Side-chain changes in a minibinder against dihydroorotate dehydrogenase

The target was dihydroorotate dehydrogenase (quinone) from Bacilli.

Target sequence: MLKNYYTGFEGYPEIDFYTYINGEKTGIEMWEGYFDSIMNELSPVDGRWVSLAYYYHLYEGWHDESPWVIPDNKKALEQFETIDIKILDNVTQEVMMKLIKLLKDNLDNEIFIECS

Starting binder: PPNEKKVRIFLVRQMLKFLVLIYPEEYEEIIKKLGFPSAHEFIEAQVPILLEELKDFTPKELLKIVKELYEEFKKVKKEREEKQ

Backbone model:
Amino acid sequence: MLKNYYTGFEGYPEIDFYTYINGEKTGIEMWEGYFDSIMNELSPVDGRWVSLAYYYHLYEGWHDESPWVIPDNKKALEQFETIDIKILDNVTQEVMMKLIKLLKDNLDNEIFIECS
Amino acid sequence: PPNEKKVRIFLVRQMLKFLVLIYPEEYEEIIKKLGFPSAHEFIEAQVPILLEELKDFTPKELLKIVKELYEEFKKVKKEREEKQ
Repeated sequence: MLKNYYTGFEGYPEIDFYTYINGEKTGIEMWEGYFDSIMNELSPVDGRWVSLAYYYHLYEGWHDESPWVIPDNKKALEQFETIDIKILDNVTQEVMMKLIKLLKDNLDNEIFIECS
Repeated sequence: PPNEKKVRIFLVRQMLKFLVLIYPEEYEEIIKKLGFPSAHEFIEAQVPILLEELKDFTPKELLKIVKELYEEFKKVKKEREEKQ
């Protein structure tokens, strides 16, 4: 079951986060711009990007080598939790809360990221 | 699309990201010369400038530019990998 934040953006870049529970695909579909807004609220730590933020900001394969797996769900969750959610618009806040829930519910499961 | 202002910001940021990936050595030199700590800070500083320069483009025209840059990035990446 995928929650959809892509409606109205047909033809624009999409990013999907998903896992498999009992063979059933579960996750979030969204316009990539919502994720971009979230990720641009992170800051490097000691001049370095780590974990999910590294892959988003520095990895040249982010778009053309998907789908791939979030390398450390707990670290990714910690990164999201450093963001002051109140600075984001309402839809982006909802997206971020759904991503946090997906991570919390699947700390021991692989979460895939697919750009399209 | 919904929220045209946010869409324009996103597309301009994507243009800059792909440009840095297409010309990494050139942008590394510029970023260092201008004193930015990373490509991220450089790109964020350029976003409002490029938004103003491209203010007369529609979101679909900006999208077309992003897609063209993405194709150029993939071409350049493939060429670099073949020379290794």

All structures and outcomes here came from computational prediction of the interface, and none was measured.

The first candidate put tyrosine in place of the binder's Lys77, which lay against target Glu60 and formed salt bridges with Asp64 and Glu65. It ranked far worse than the starting design, which remained the incumbent. No reliable pose emerged, but removing a positive charge beside these acids was probably costly.

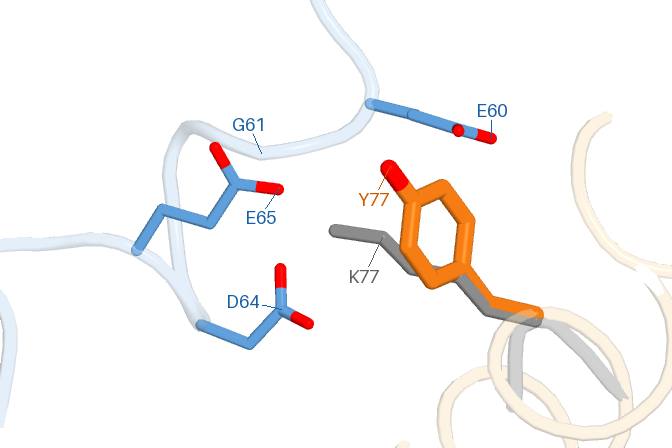
Tyrosine (orange) in place of Lys77 (gray), overlaid on the earlier pose near target Glu60, Asp64 and Glu65 (blue). Only one of the repeated predictions is pictured each time, with dashes for its possible hydrogen bonds; only those that persist from model to model count as bonds in the text.

Next came alanine in place of Lys6, a first-helix residue that touched target Trp31, hydrogen-bonded to Ser37 and paired with Asp89. The modelled interface improved, and this became the incumbent. Alanine kept only the Trp31 contact, suggesting that lysine's polar interactions had not repaid the cost of partly burying its charge.

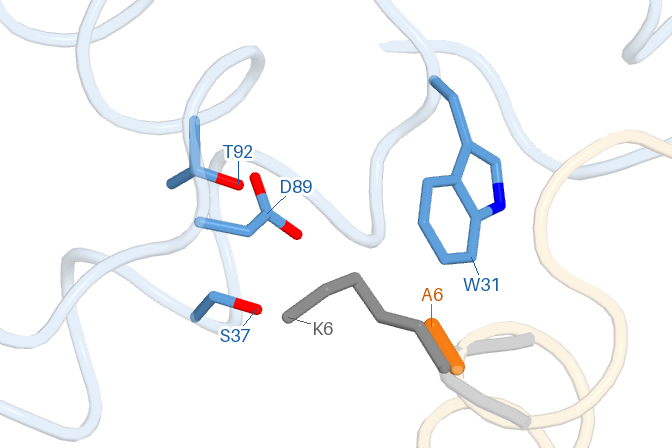
Alanine in place of Lys6, near target Trp31, Ser37 and Asp89.

Leucine in place of Gln14, which hydrogen-bonded to target Tyr59, was combined with histidine in place of Leu63, which touched target Tyr12. The pair came out far behind in the prediction. Histidine reached the target's Gly11 backbone, Tyr12 and Pro13, while leucine made only glancing contacts. Losing glutamine's hydrogen bond may have contributed.

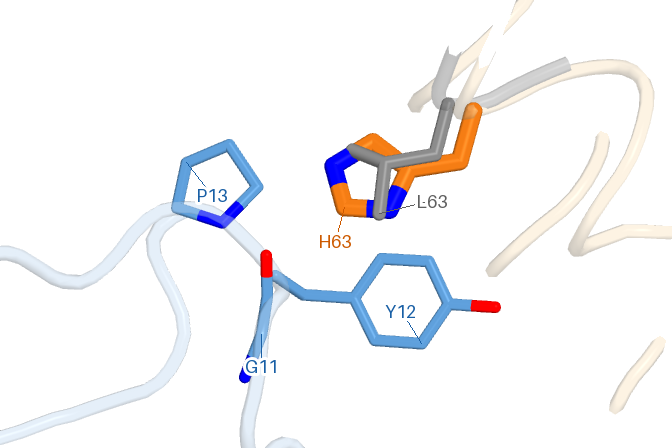
Histidine in place of Leu63, near target Gly11, Tyr12 and Pro13.

With methionine in place of Ala6, which rested on target Trp31, the ranking was essentially unchanged, and alanine stayed. Methionine added contacts with target Tyr34 and Asp89, so the site apparently tolerated a longer nonpolar side chain without rewarding it.

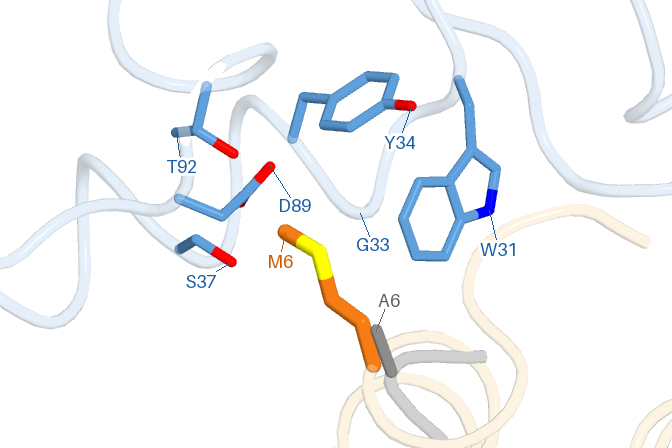
Methionine in place of Ala6, near target Trp31, Tyr34 and Asp89.

Isoleucine went in place of Lys17, which formed a salt bridge with target Asp36 and leaned on Tyr59. The change was computed to be unfavorable. Isoleucine retained the tyrosine contact but could not pair with the acid, a likely reason for the decline.

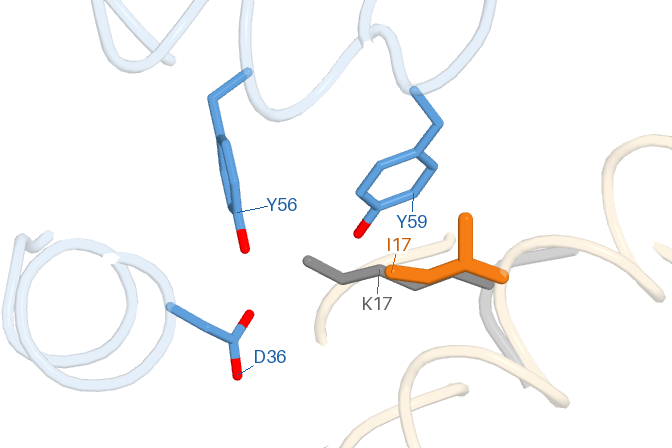
Isoleucine in place of Lys17, near target Asp36 and Tyr59.

In the binder's opening loop, arginine was tried in place of Pro2, which sat against target Gly8 and Phe9. This candidate ranked worse. Arginine kept those neighbors and added a backbone hydrogen bond to Gly8, but distant contacts with target Glu60 and Asp64 were lost. Proline's rigidity may have helped position the binder.

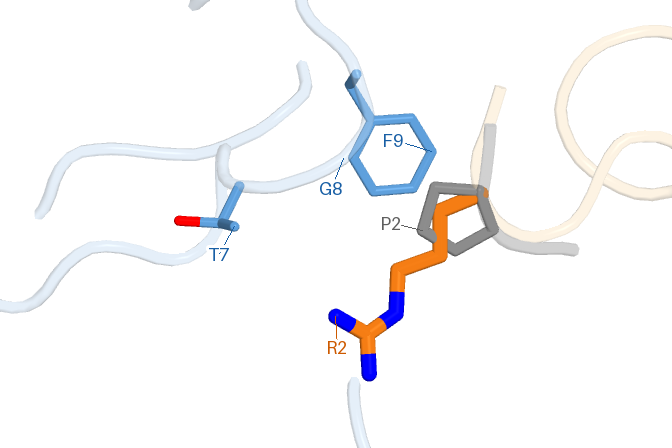
Arginine in place of Pro2, near target Gly8 and Phe9.

Phenylalanine in place of Tyr70 altered a residue that touched target His63 and Asp64 and hydrogen-bonded to the latter's backbone. The prediction stayed about level, and tyrosine was retained. The ring contacts survived without the hydrogen bond, which therefore seemed dispensable.

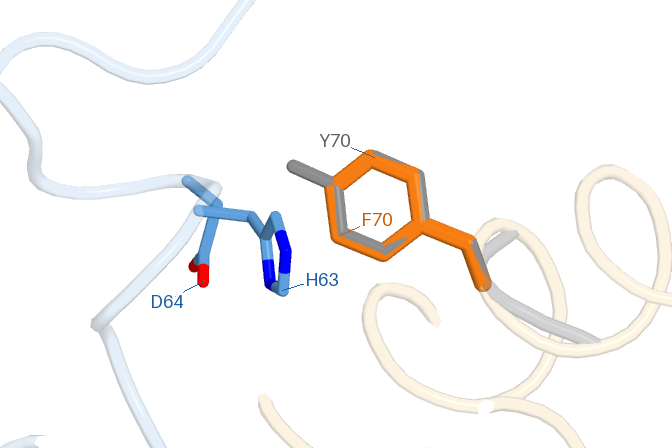
Phenylalanine in place of Tyr70, near target His63 and Asp64.

Another candidate had asparagine in place of Lys77, the partner of target Glu60, Asp64 and Glu65. It was predicted to bind more weakly. The short, neutral asparagine found no lasting contact, and a new salt bridge from binder Lys74 to target Asp64 apparently could not compensate.

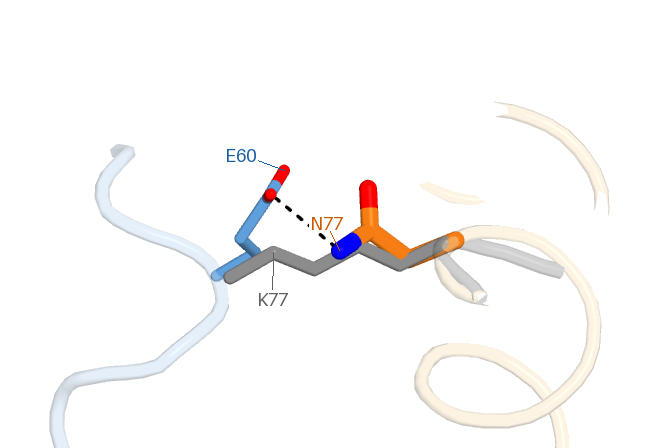
Asparagine in place of Lys77, near target Glu60, with the old binder overlaid on the new pose.

Methionine in place of Phe10 accompanied glutamate in place of Leu63. The phenylalanine had nestled among target Pro13, Trp31, Glu32, Gly33 and Asp36, and the leucine against Tyr12. The modelled interface deteriorated sharply. The binder shifted, with methionine against target Trp31 and Tyr34 and glutamate hydrogen-bonded to Tyr12. Losing the ring may have removed an anchor, though neither change was tested alone.

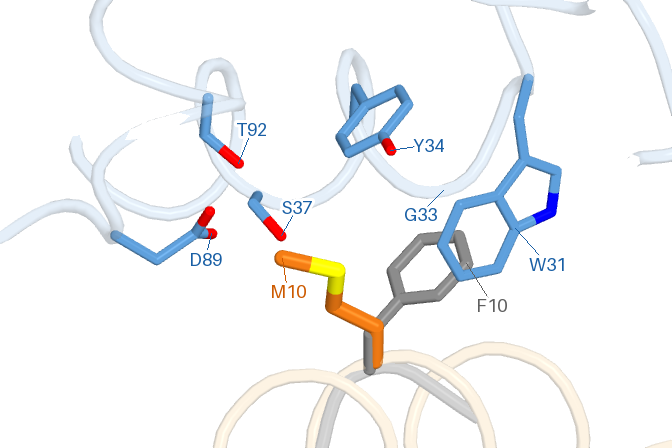
Methionine in place of Phe10, near target Trp31 and Tyr34, with the old binder overlaid on the new pose.

Arginine in place of the binder's Pro59, which touched target Tyr12, came out behind in the prediction. A hydrogen bond to Tyr12 replaced the packing, and binder Pro1, Pro2 and Ala6 lost contacts. That target ring may have been better served by a nonpolar neighbor.

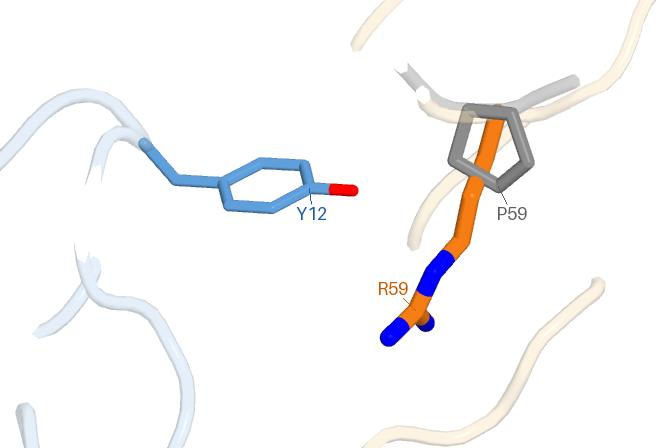
Arginine in place of Pro59, near target Tyr12.

Isoleucine in place of Pro59, beside target Tyr12, was then paired with glutamine in place of Phe73, beside target Glu60. The candidate ranked far worse. Isoleucine preserved the Tyr12 contact, whereas glutamine left Glu60 and only grazed target Asp64. Losing either the aromatic ring or proline's constraint could have mattered.

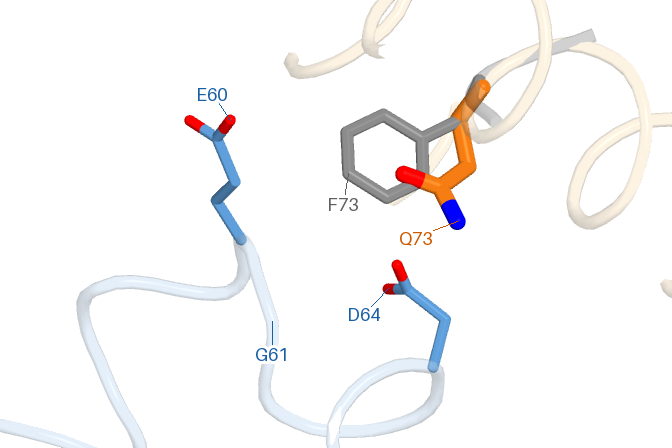
Glutamine in place of Phe73, near target Glu60 and Asp64.

Leucine in place of Phe18, which lay against target Tyr59, was computed to be unfavorable. Leucine still reached Tyr59, but binder Leu11 and Leu21 lost touch with target Tyr12 and Glu60, respectively. The larger ring perhaps seated the first helix better.

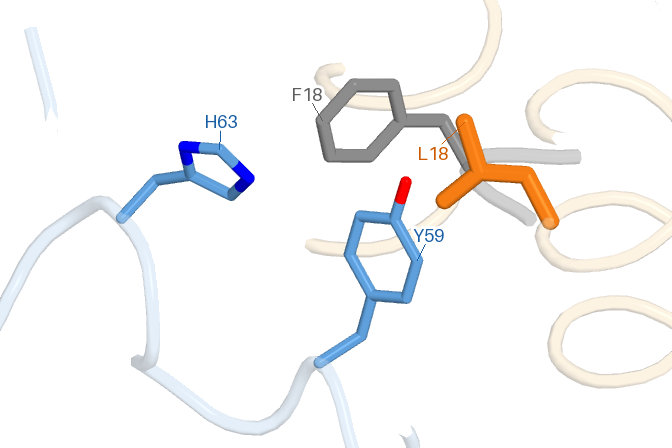
Leucine in place of Phe18, near target Tyr59 and His63.

Tyrosine in place of Lys77 returned, now alongside Ala6, at the position facing target Glu60, Asp64 and Glu65. It ranked worse than the incumbent. This time a pose emerged, with tyrosine against Glu60 and the salt bridges gone, again suggesting that the charge mattered.

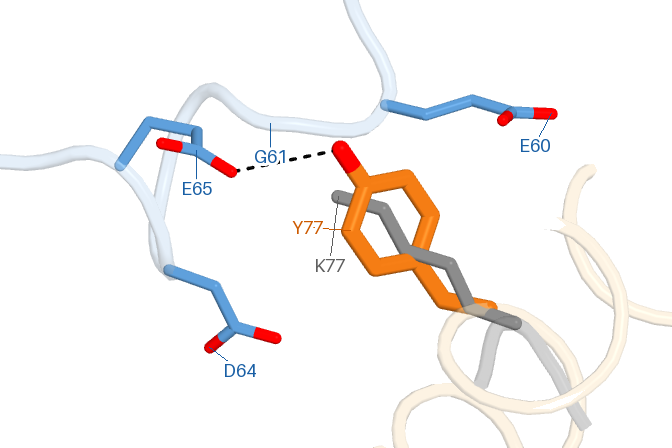
Tyrosine in place of Lys77, near target Glu60, Asp64 and Glu65.

Asparagine went in place of Phe10, whose contacts spanned target Pro13, Trp31, Glu32, Gly33 and Asp36. Binding was predicted to weaken. Asparagine kept Trp31 and Gly33 and hydrogen-bonded to Asp36, but binder Arg13 lost its salt bridge to that acid. A small amide seemed a poor substitute for the broad ring.

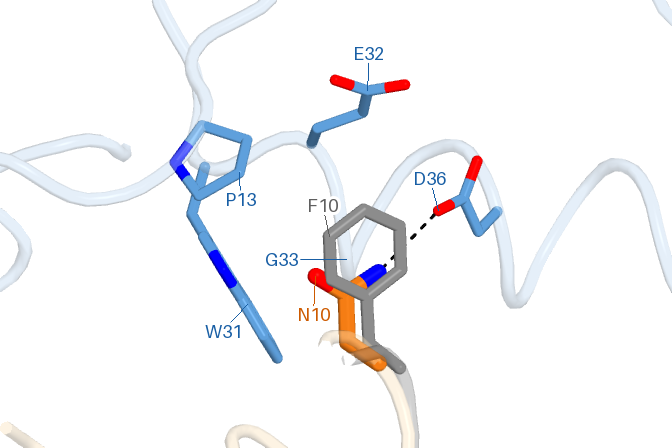
Asparagine in place of Phe10, near target Trp31, Gly33 and Asp36.

Tryptophan in place of Phe10, in that same pocket, came with aspartate in place of Ala6, next to target Trp31. Together they were computed to be strongly unfavorable. Tryptophan kept much of the packing and reached target Trp62, but binder Arg13 lost its salt bridge, and the new aspartate sat near target Asp89. Crowding and charge repulsion were both plausible causes.

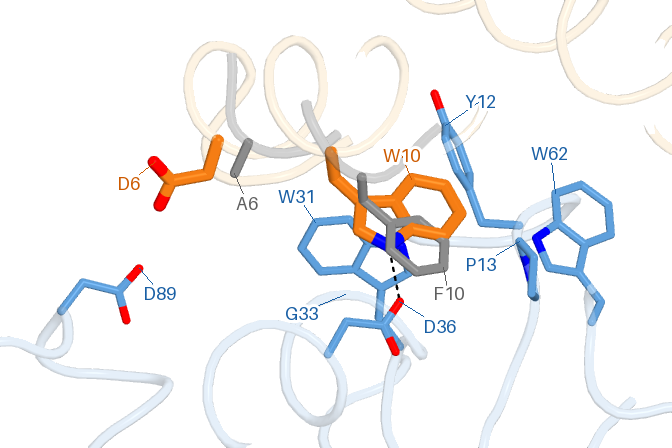
Tryptophan in place of Phe10 and aspartate in place of Ala6, near target Trp31, Trp62 and Asp89.

The next candidate carried tyrosine in place of Leu11, which touched target Tyr12, and threonine in place of His40, which touched target Trp49 and His57. It fell far behind in the prediction. The binder could not be placed reliably, so no contacts were available to explain why.

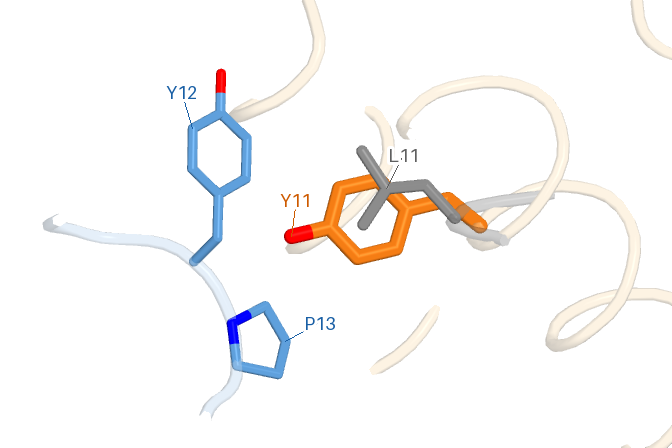
Tyrosine in place of Leu11, near target Tyr12 and Pro13.

Asparagine in place of Gln14 shortened the side chain that hydrogen-bonded to target Tyr59. The modelled interface deteriorated. Asparagine merely brushed target Asp36, suggesting that the amide needed glutamine's reach.

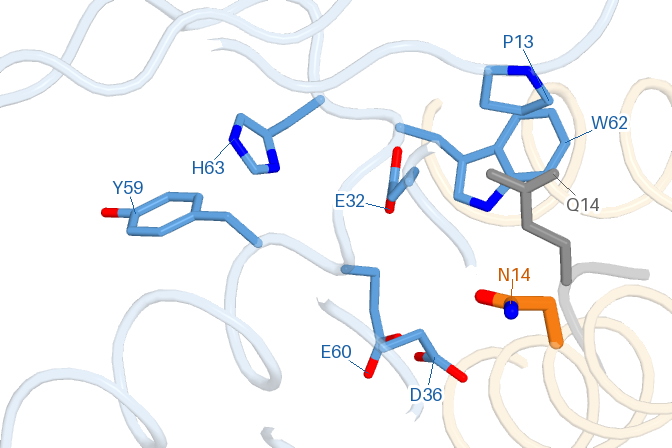
Asparagine in place of Gln14, near target Asp36 and Tyr59.

Aspartate in place of Ser38, a loop residue without a consistent target contact, was combined with tyrosine in place of Phe73, which rested on target Glu60. This candidate came out ahead in the prediction and became the incumbent. Tyrosine kept the Glu60 contact and hydrogen-bonded to the target's Gly61 backbone and Asp64, while aspartate only skimmed target Trp49. The hydroxyl offered a plausible explanation, but the changes were never separated.

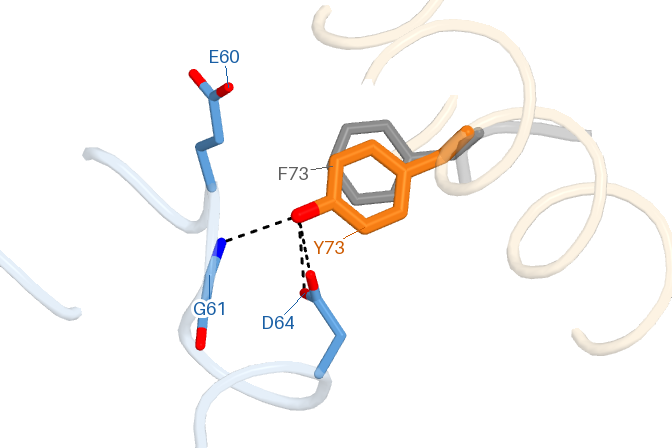
Tyrosine in place of Phe73, near target Glu60, Gly61 and Asp64.

Alanine in place of Arg13 came with tyrosine in place of Lys17. The original residues formed salt bridges with target Asp36 and touched its Asn40 and Tyr59, respectively. The candidate ranked far worse. It gave no dependable pose, possibly because Asp36 had lost its positive partners.

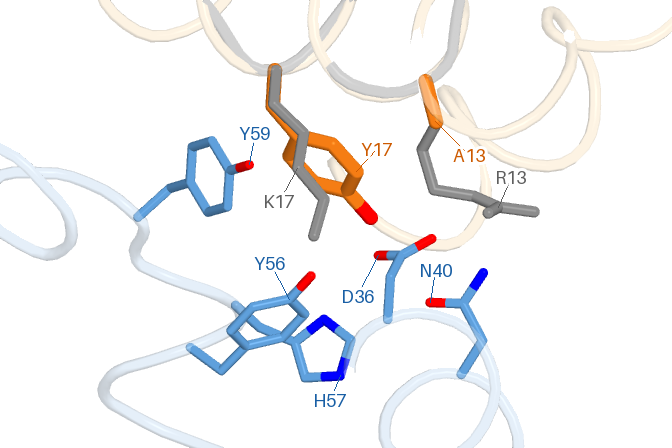
Alanine in place of Arg13 and tyrosine in place of Lys17, overlaid on the earlier pose near target Asp36, Asn40 and Tyr59.

The best design overall carried alanine in place of Lys6, aspartate in place of Ser38 and tyrosine in place of Phe73. It ranked better than the start, and its interface was predicted with confidence.

Final binder: PPNEKAVRIFLVRQMLKFLVLIYPEEYEEIIKKLGFPDAHEFIEAQVPILLEELKDFTPKELLKIVKELYEEYKKVKKEREEKQ

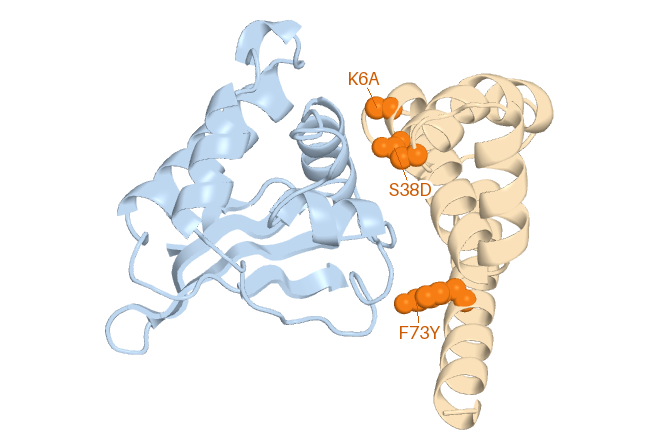
The final complex, with the target pale blue, the binder pale orange and the changed side chains as orange spheres.

Along the binder's first helix, the predictions favored Phe10 against the target's Trp31 pocket, positive charges at positions 13 and 17 beside target Asp36, and the long amide of Gln14 and ring of Phe18 against target Tyr59. Binder position 6 did best with a nonpolar residue, either alanine or methionine. Around target Gly8, Phe9 and Tyr12, the predictions favored keeping binder Pro2 and Pro59, and less certainly Leu11 and Leu63, which were changed only in pairs.

Facing the target's acidic Glu60, Asp64 and Glu65, the preferred fourth helix offered lysine at 77, tyrosine or phenylalanine at 70, and tyrosine at 73, the last tested only with binder Asp38. The predictions argued against removing the charges at 17 and 77, shrinking the side chains at 10, 14 and 18, and, more tentatively, placing an acid near target Asp89. An added hydrogen bond did not rescue candidates that gave up established packing or salt bridges.